# Mutations in a nanobody designed against a YCII-related protein

The target was a YCII-related domain-containing protein from Acidobacteriaceae.

Target sequence: MNRYMMLFRGTRALTESELEQRAIAIQNWVAMVRQKGINLDPRILDQMVGTYSEKDGAVASEAASKDPALAAVVSFEAADDKTAEAIAEAHPSLHYGVILELRRWQSPAV

Starting nanobody (VHH), numbered sequentially: EVQLVESGGGLVQAGGSLRLSCVASGITDDLEFMAWYRQPPGNERDWVATIIGGSTFYADSVKGRFTVSRDNAKNTLYLQMNSLEPEDTATYYCWDYWNKIWGQGTLVTVSS

The two are predicted to dock like this:
């Protein structure tokens, strides 16, 4: 079993109709993926608290911006990349201006 | 192996209806993750509709006019297209998410 993470980045605003249609479609997608024996661990990313980087040799901070590029992450385990890709490619958000990145991940050693 | 074959395309006047079929062979699943796409002449493929399990959802441009259904006993996915407009002119493809397979397409031409 391999560990996967889907990263969801929105690229446009949605209408109320689009939001409603997408929400229903995601519920159905979740149910079908679960029926295939795959456990999904979703995290909805809320308002950004801050951004931190090194500037002029010191750590600098900036106030939270309006909308984060990364809106949600979903982790899951699957037998192989083909299965993980099928799950990602069937995600309804792809039809609503979302860029979906699929990555393998692992816990740090030790 | 796994194969998808679309049929039912043709020439129809605006306001008319067509029903497309996608017959699946060699598939081990019961058409649980399937979609319809279309490619207008000279353009990229556009998503039309998806069926996931027993639920369907649609692109805004076809919502209320198109309906996806399936008959698992016949291994067939359907696209019922009503109130056709010239903008619906395209080659229509079915897509299987699990097997990652396209059909060869069926041409729909809607005339004024």
């Amino acid at each position: 079993m391999n560990r996967y993470m889907m990263l969801f980045r929105g690229t446009r605003a949605l209408t109320e109709s689009e939001l409603e249609q997408r929400a229903i479609a995601i519920q159905n997608w979740v149910a079908m993926v679960r029926q295939k024996g795959i456990n999904l661990d979703p995290r909805i990313l809320d308002q950004m608290v801050g951004t931190y980087s090194e500037k002029d040799g010191a750590v600098a901070s900036e106030a939270a911006s309006k909308d984060p590029a990364l809106a949600a992450v979903v982790s899951f385990e699957a037998a192989d990349d083909k299965t993980a890709e099928a799950i990602a490619e069937a995600h309804p958000s792809l039809h609503y201006g979302v860029i979906l990145e699929l990555r393998r991940w692992q816990s740090p050693a030790v | 192996e796994v194969q998808l074959v679309e049929s039912g395309g043709g020439l129809v006047q605006a306001g008319g209806s067509l029903r497309l079929s996608c017959v699946a062979s060699g598939i081990t699943d019961d058409l649980e993750f399937m979609a319809w796409y279309r490619q207008p002449p000279g353009n990229e493929r556009d998503w039309v509709a998806t069926i996931i399990g027993g639920s369907t959802f649609y692109a805004d441009s076809v919502k209320g006019r198109f309906t996806v259904s399936r008959d698992n006993a016949k291994n067939t996915l359907y696209l019922q297209m009503n109130s056709l407009e010239p903008e619906d002119t395209a080659t229509y493809y079915c897509w299987d998410y699990w097997n990652k397979i396209w059909g060869q397409g069926t041409l729909v031409t809607v005339s004024s």

All structures and binding effects were computed with a model, and none was measured.

## Variant 1: F to R at position 33

The starting design, the first incumbent, was mutated from F to R at position 33 in CDR1, where F33 lay against target M32 and V33. The variant was predicted to be a far weaker binder and was discarded. The model could not place it reliably, perhaps because a charged side chain suited this nonpolar patch poorly.

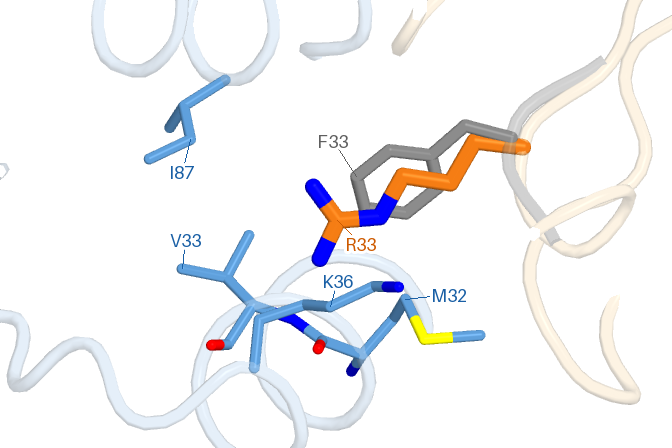
F to R at position 33, overlaid on the earlier pose near target M32, V33, K36 and I87, with the old side chain gray, the new one orange and target residues blue. The close-ups each come from a single predicted structure, whose polar contacts are dashed; the text counts only contacts that most of the models share.

## Variant 2: S to T at position 55, Y to L at position 58

In CDR2, S55 hydrogen-bonded to target N28 and rested against it, while Y58 grazed target Q21. With S to T at position 55 and Y to L at position 58, modelled binding held about steady, and the incumbent stayed. T55 preserved both interactions with N28, as its hydroxyl would allow. L58 made no persistent target contact, suggesting that the touch on Q21 had contributed little.

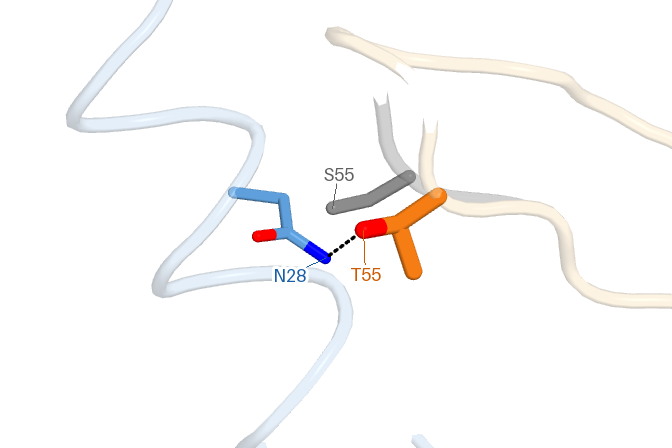
S to T at position 55, beside target N28.

## Variant 3: F to R at position 33, K to Q at position 100

F to R at position 33 was paired with K to Q at position 100 in CDR3. F33 contacted target M32 and V33, and K100 formed salt bridges with target E85 and E89. This sequence was predicted to bind far more loosely and was rejected. Its pose was uncertain. Neutral glutamine cannot form salt bridges, but R33 alone had already caused a large drop, so the effect of Q100 remained unknown.

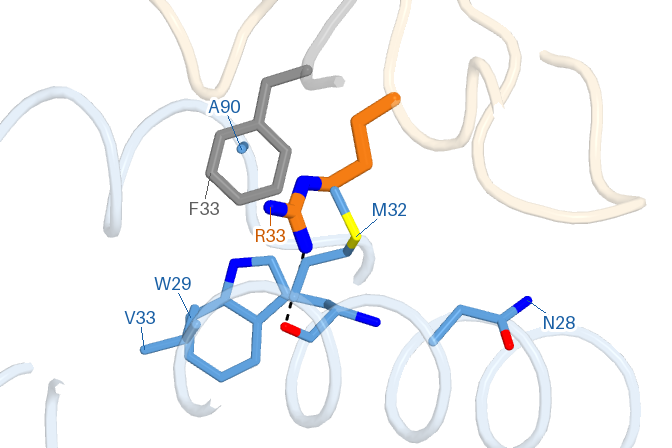
F to R at position 33, with target N28, W29, M32, V33 and A90.

## Variant 4: E to L at position 32

E to L at position 32 replaced a CDR1 residue that leaned on target M32. The variant was a weaker binder in the model and was not kept. No dependable pose emerged. Leucine would ordinarily suit a methionine neighbor, so the known contact did not explain the loss.

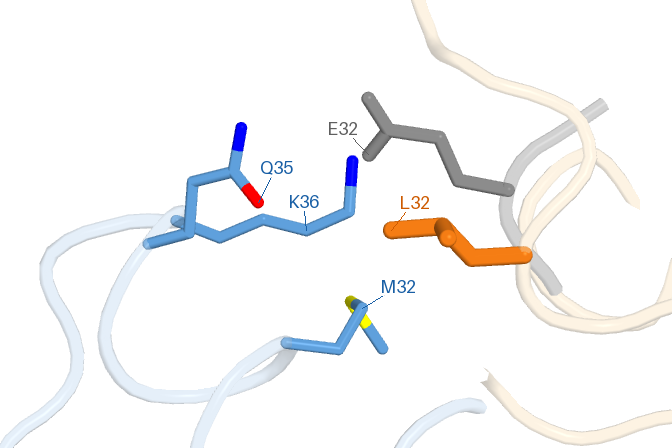
E to L at position 32, near target M32, Q35 and K36.

## Variant 5: F to I at position 57

F57 in CDR2 sat against target A25 and P92. With F to I at position 57, predicted binding rose, and the variant became the incumbent. I57 retained P92 and exchanged A25 for target Q21 and H95, while binder S55 stopped packing against target N28. The compact, β-branched side chain may have fitted the surface around P92 better than a flat ring.

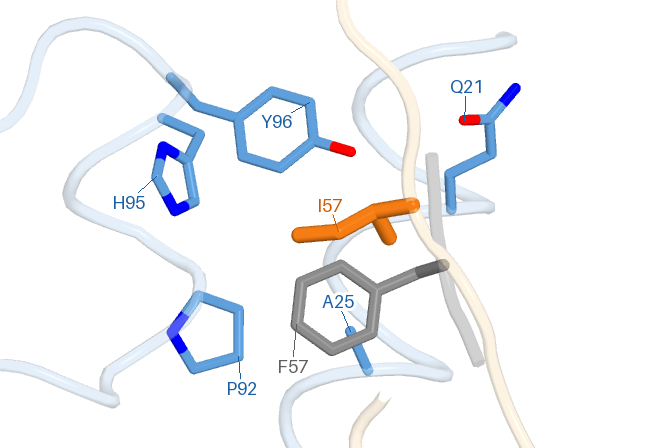
F to I at position 57, among target Q21, A25, P92, H95 and Y96.

## Variant 6: F to G at position 33, K to R at position 100

In the incumbent, F33 contacted target W29 and M32, and K100 paired with target E85 and E89. The sequence containing F to G at position 33 and K to R at position 100 was predicted to bind more tightly, and both mutations were carried forward.

G33 only brushed M32. R100 kept the salt bridges and added packing against target E85, A86 and E89. Elsewhere in the binder, the G54 backbone hydrogen-bonded to target N28, S55 again rested on N28, and Y97 hydrogen-bonded to target H95. Removing the ring may have let the loops settle, and arginine's broad guanidinium group may have suited the glutamates, but neither mutation was tested alone.

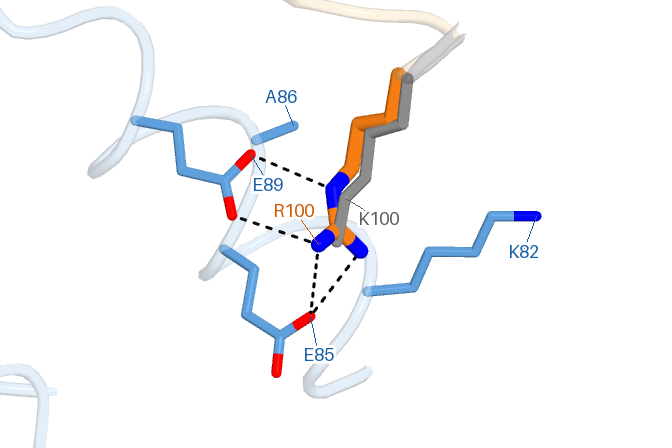
K to R at position 100, facing target K82, E85, A86 and E89.

## Variant 7: I to S at position 52

I to S at position 52 altered a CDR2 residue nestled against target N28, W29 and P92. The variant was a weaker predicted binder, leaving the incumbent in place. S52 made only glancing contact with target N28, W29 and M32, and the hydrogen bonds from binder G54 and Y97 disappeared. A small polar side chain probably left this largely hydrophobic site underfilled.

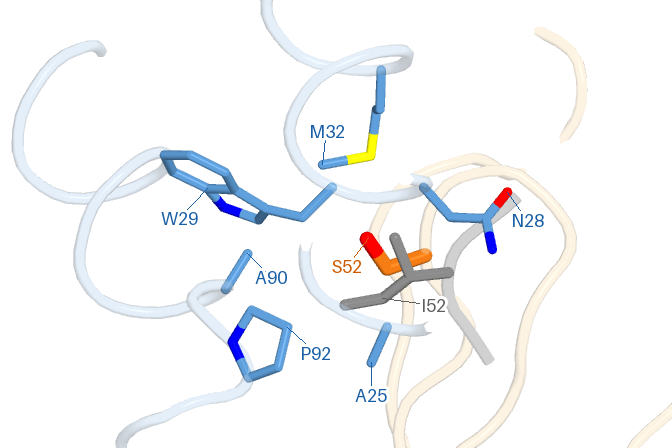
I to S at position 52, with target A25, N28, W29, M32, A90 and P92.

## Variant 8: G to K at position 33

G33 had only a faint contact with target M32. With G to K at position 33, modelled binding dropped sharply, and glycine was retained. The complex could not be positioned with confidence. Since phenylalanine had been accommodated here and arginine had not, charge near a nonpolar surface seemed a likelier cause than size alone.

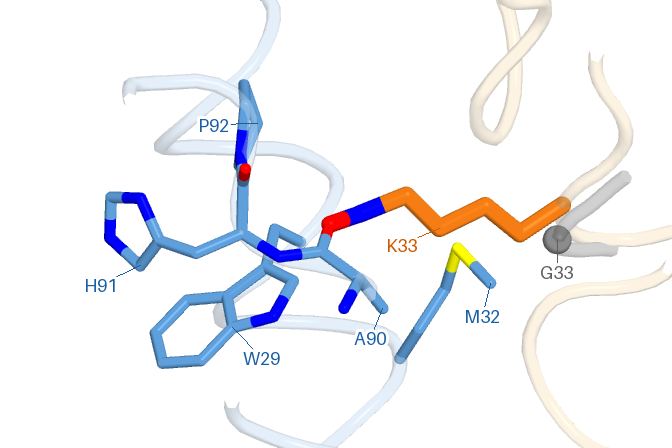
G to K at position 33, near target W29, M32, A90, H91 and P92.

## Variant 9: Y to R at position 97

Y97 in CDR3 lay across target E89 and A90 and hydrogen-bonded to target H95. The sequence containing Y to R at position 97 bound far more loosely in the prediction and was set aside. It had no well-defined pose. Although arginine could in principle pair with E89, it was probably a poor substitute for the ring covering this helix.

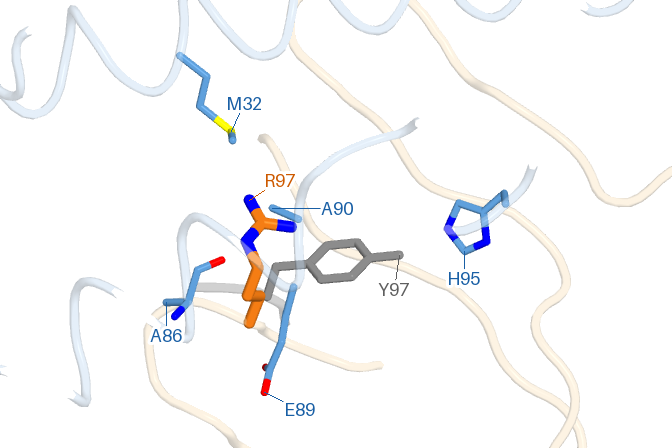
Y to R at position 97, with target M32, A86, E89, A90 and H95.

## Variant 10: S to R at position 55

S to R at position 55 replaced the serine that touched and hydrogen-bonded to target N28. The variant was computed to be a far weaker binder and was dropped. R55 reached target I24 and N28, but neither it nor the binder's G54 backbone hydrogen-bonded to N28. Given that threonine had been tolerated, the site appeared to prefer a short hydroxyl side chain to a long, charged one.

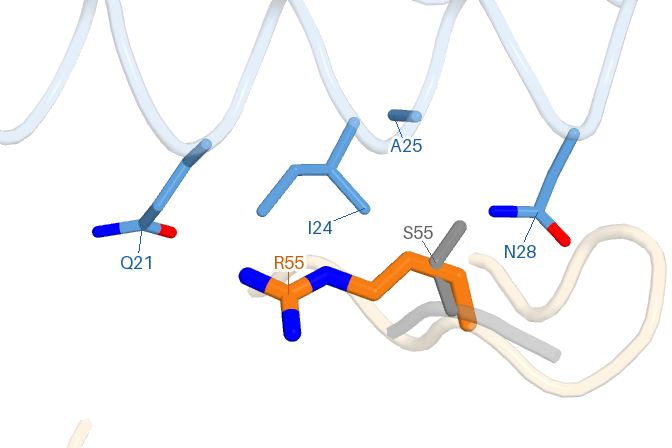
S to R at position 55, alongside target Q21, I24, A25 and N28.

## Variant 11: G to A at position 53, R to G at position 100

G53 in CDR2 skimmed target N28, while R100 contacted target A86 and formed salt bridges with E85 and E89. With G to A at position 53 and R to G at position 100, predicted binding fell steeply, and neither mutation was kept. A53 settled against N28, G100 had no lasting target contact, and binder G54 and Y97 lost their hydrogen bonds. Losing the salt bridges was a plausible cause, although A53 may also have contributed.

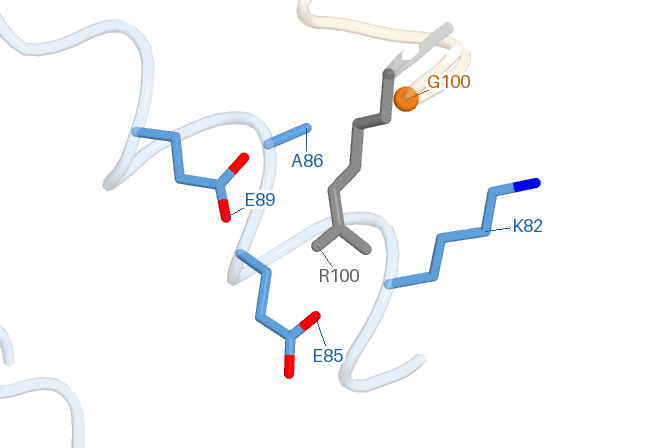
R to G at position 100, opposite target K82, E85, A86 and E89.

## Variant 12: G to L at position 53

G to L at position 53 was made alone, at the glycine that lightly touched target N28. This sequence was predicted to bind more tightly and became the incumbent. L53 lay against target N28, A31 and M32. The added hydrophobic contact apparently outweighed the loss of the hydrogen bonds from binder G54 to target N28 and from binder Y97 to target H95.

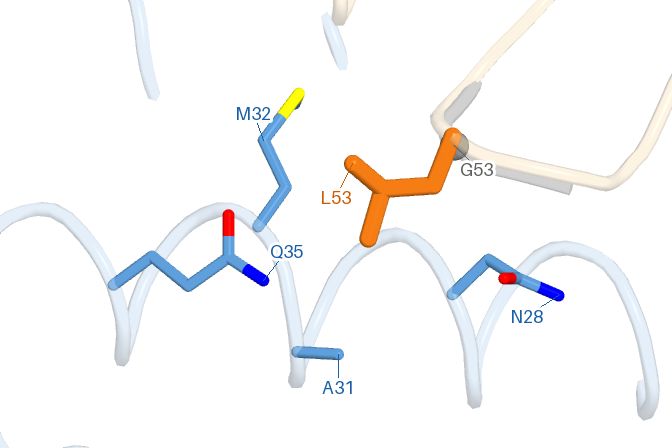
G to L at position 53, with target N28, A31, M32 and Q35.

## Variant 13: L to A at position 53, R to K at position 100

L to A at position 53 was combined with R to K at position 100. L53 covered target N28, A31 and M32, while R100 rested on target E85 and A86 and paired with E85 and E89. The variant was a far weaker predicted binder, and the incumbent stood. A53 reached only N28, and K100 kept the salt bridges without the packing. Charge pairing thus seemed unable to compensate for lost surface contact, though the mutations' separate effects were unresolved.

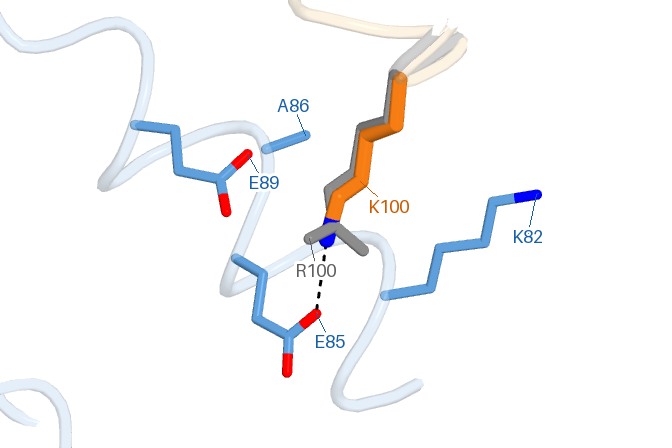
R to K at position 100, near target K82, E85, A86 and E89.

## Variant 14: I to L at position 57

In the incumbent, I57 rested on target P92. With I to L at position 57, binding dropped, according to the model, and isoleucine stayed. L57 touched target A25, P92 and Y96, but binder K63 lost a hydrogen bond to target Q21. Leucine, like phenylalanine, lacks a β-branch and reached A25, so shape probably mattered more than the extent of contact.

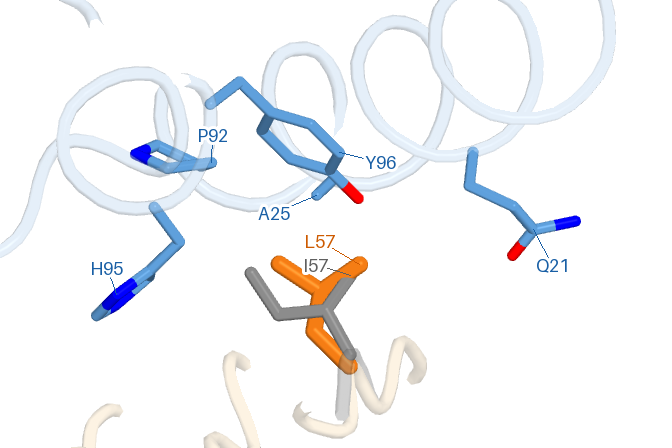
I to L at position 57, among target Q21, A25, P92, H95 and Y96.

## Variant 15: Y to F at position 97, W to R at position 98

In CDR3, Y97 contacted target E89 and A90, and W98 lay against target M32, K36, A86 and I87. The sequence containing Y to F at position 97 and W to R at position 98 was expected to bind far more loosely and was rejected. The model found no reliable arrangement. R98 was the likelier cause, since it would bring positive charge to a mostly nonpolar site beside K36, but F97 was never tested alone.

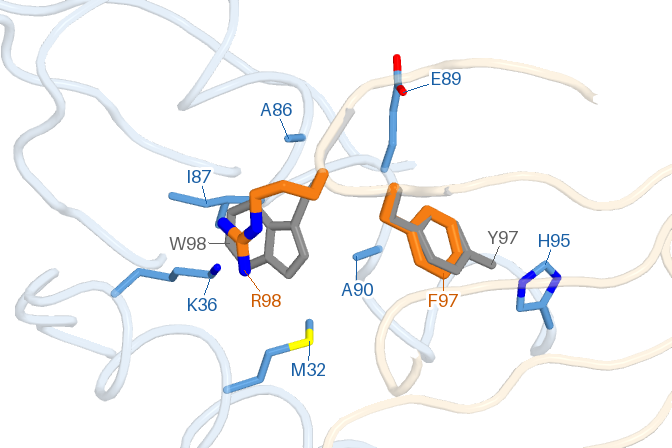
Y to F at position 97 and W to R at position 98, overlaid on the earlier pose with target M32, K36, A86, I87, E89, A90 and H95.

## Variant 16: Y to T at position 97

Y to T at position 97 removed the ring lying on target E89 and A90. The variant was a weaker binder in the model and was not adopted. T97 retained only A90, presumably being too short to cover E89 as well.

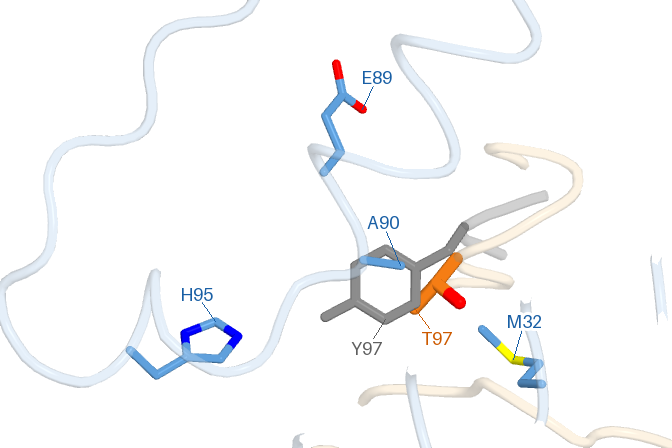
Y to T at position 97, with target M32, E89, A90 and H95.

## Final design

Variant 12 was the best overall, carrying F to G at position 33, G to L at position 53, F to I at position 57 and K to R at position 100. It was predicted to bind far better than the starting design, with moderate confidence in the modelled interface.

Final sequence: EVQLVESGGGLVQAGGSLRLSCVASGITDDLEGMAWYRQPPGNERDWVATIILGSTIYADSVKGRFTVSRDNAKNTLYLQMNSLEPEDTATYYCWDYWNRIWGQGTLVTVSS

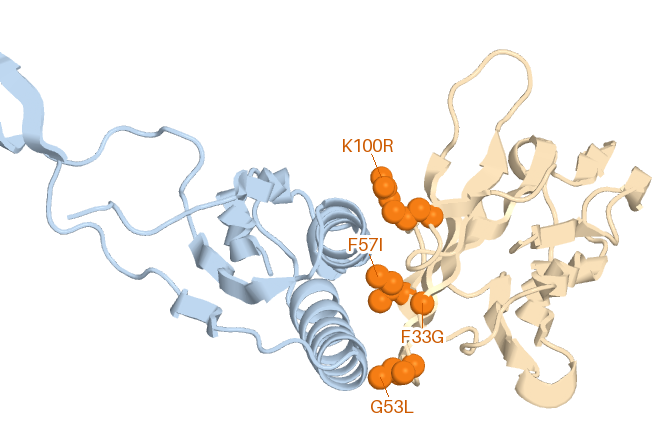
The final complex, with the target pale blue, the binder pale orange and side chains differing from the start as orange spheres.

## What the predictions favored

The predictions favored hydrophobic CDR2 side chains of particular shapes: I52 against target W29, M32 and P92, L53 across target N28, A31 and M32, and I57 on target P92. Beside target N28, binder position 55 accepted serine or threonine. In CDR3, the preferred arrangement placed Y97 over target E89 and A90, W98 among target M32, K36, A86 and I87, and R100 against target E85 and E89. Framework W47 and K63 added hydrogen bonds to target H95 and Q21, respectively, but were not varied.

Positive charge suited binder position 100, opposite the target's glutamates, but was disfavored at positions 33, 55 and 97, and probably 98. The predictions also argued against shrinking I52 or Y97, placing leucine at position 32 or 57, and, less certainly, using alanine at position 53. Position 33 could do without a side chain, although glycine was adopted only together with R100.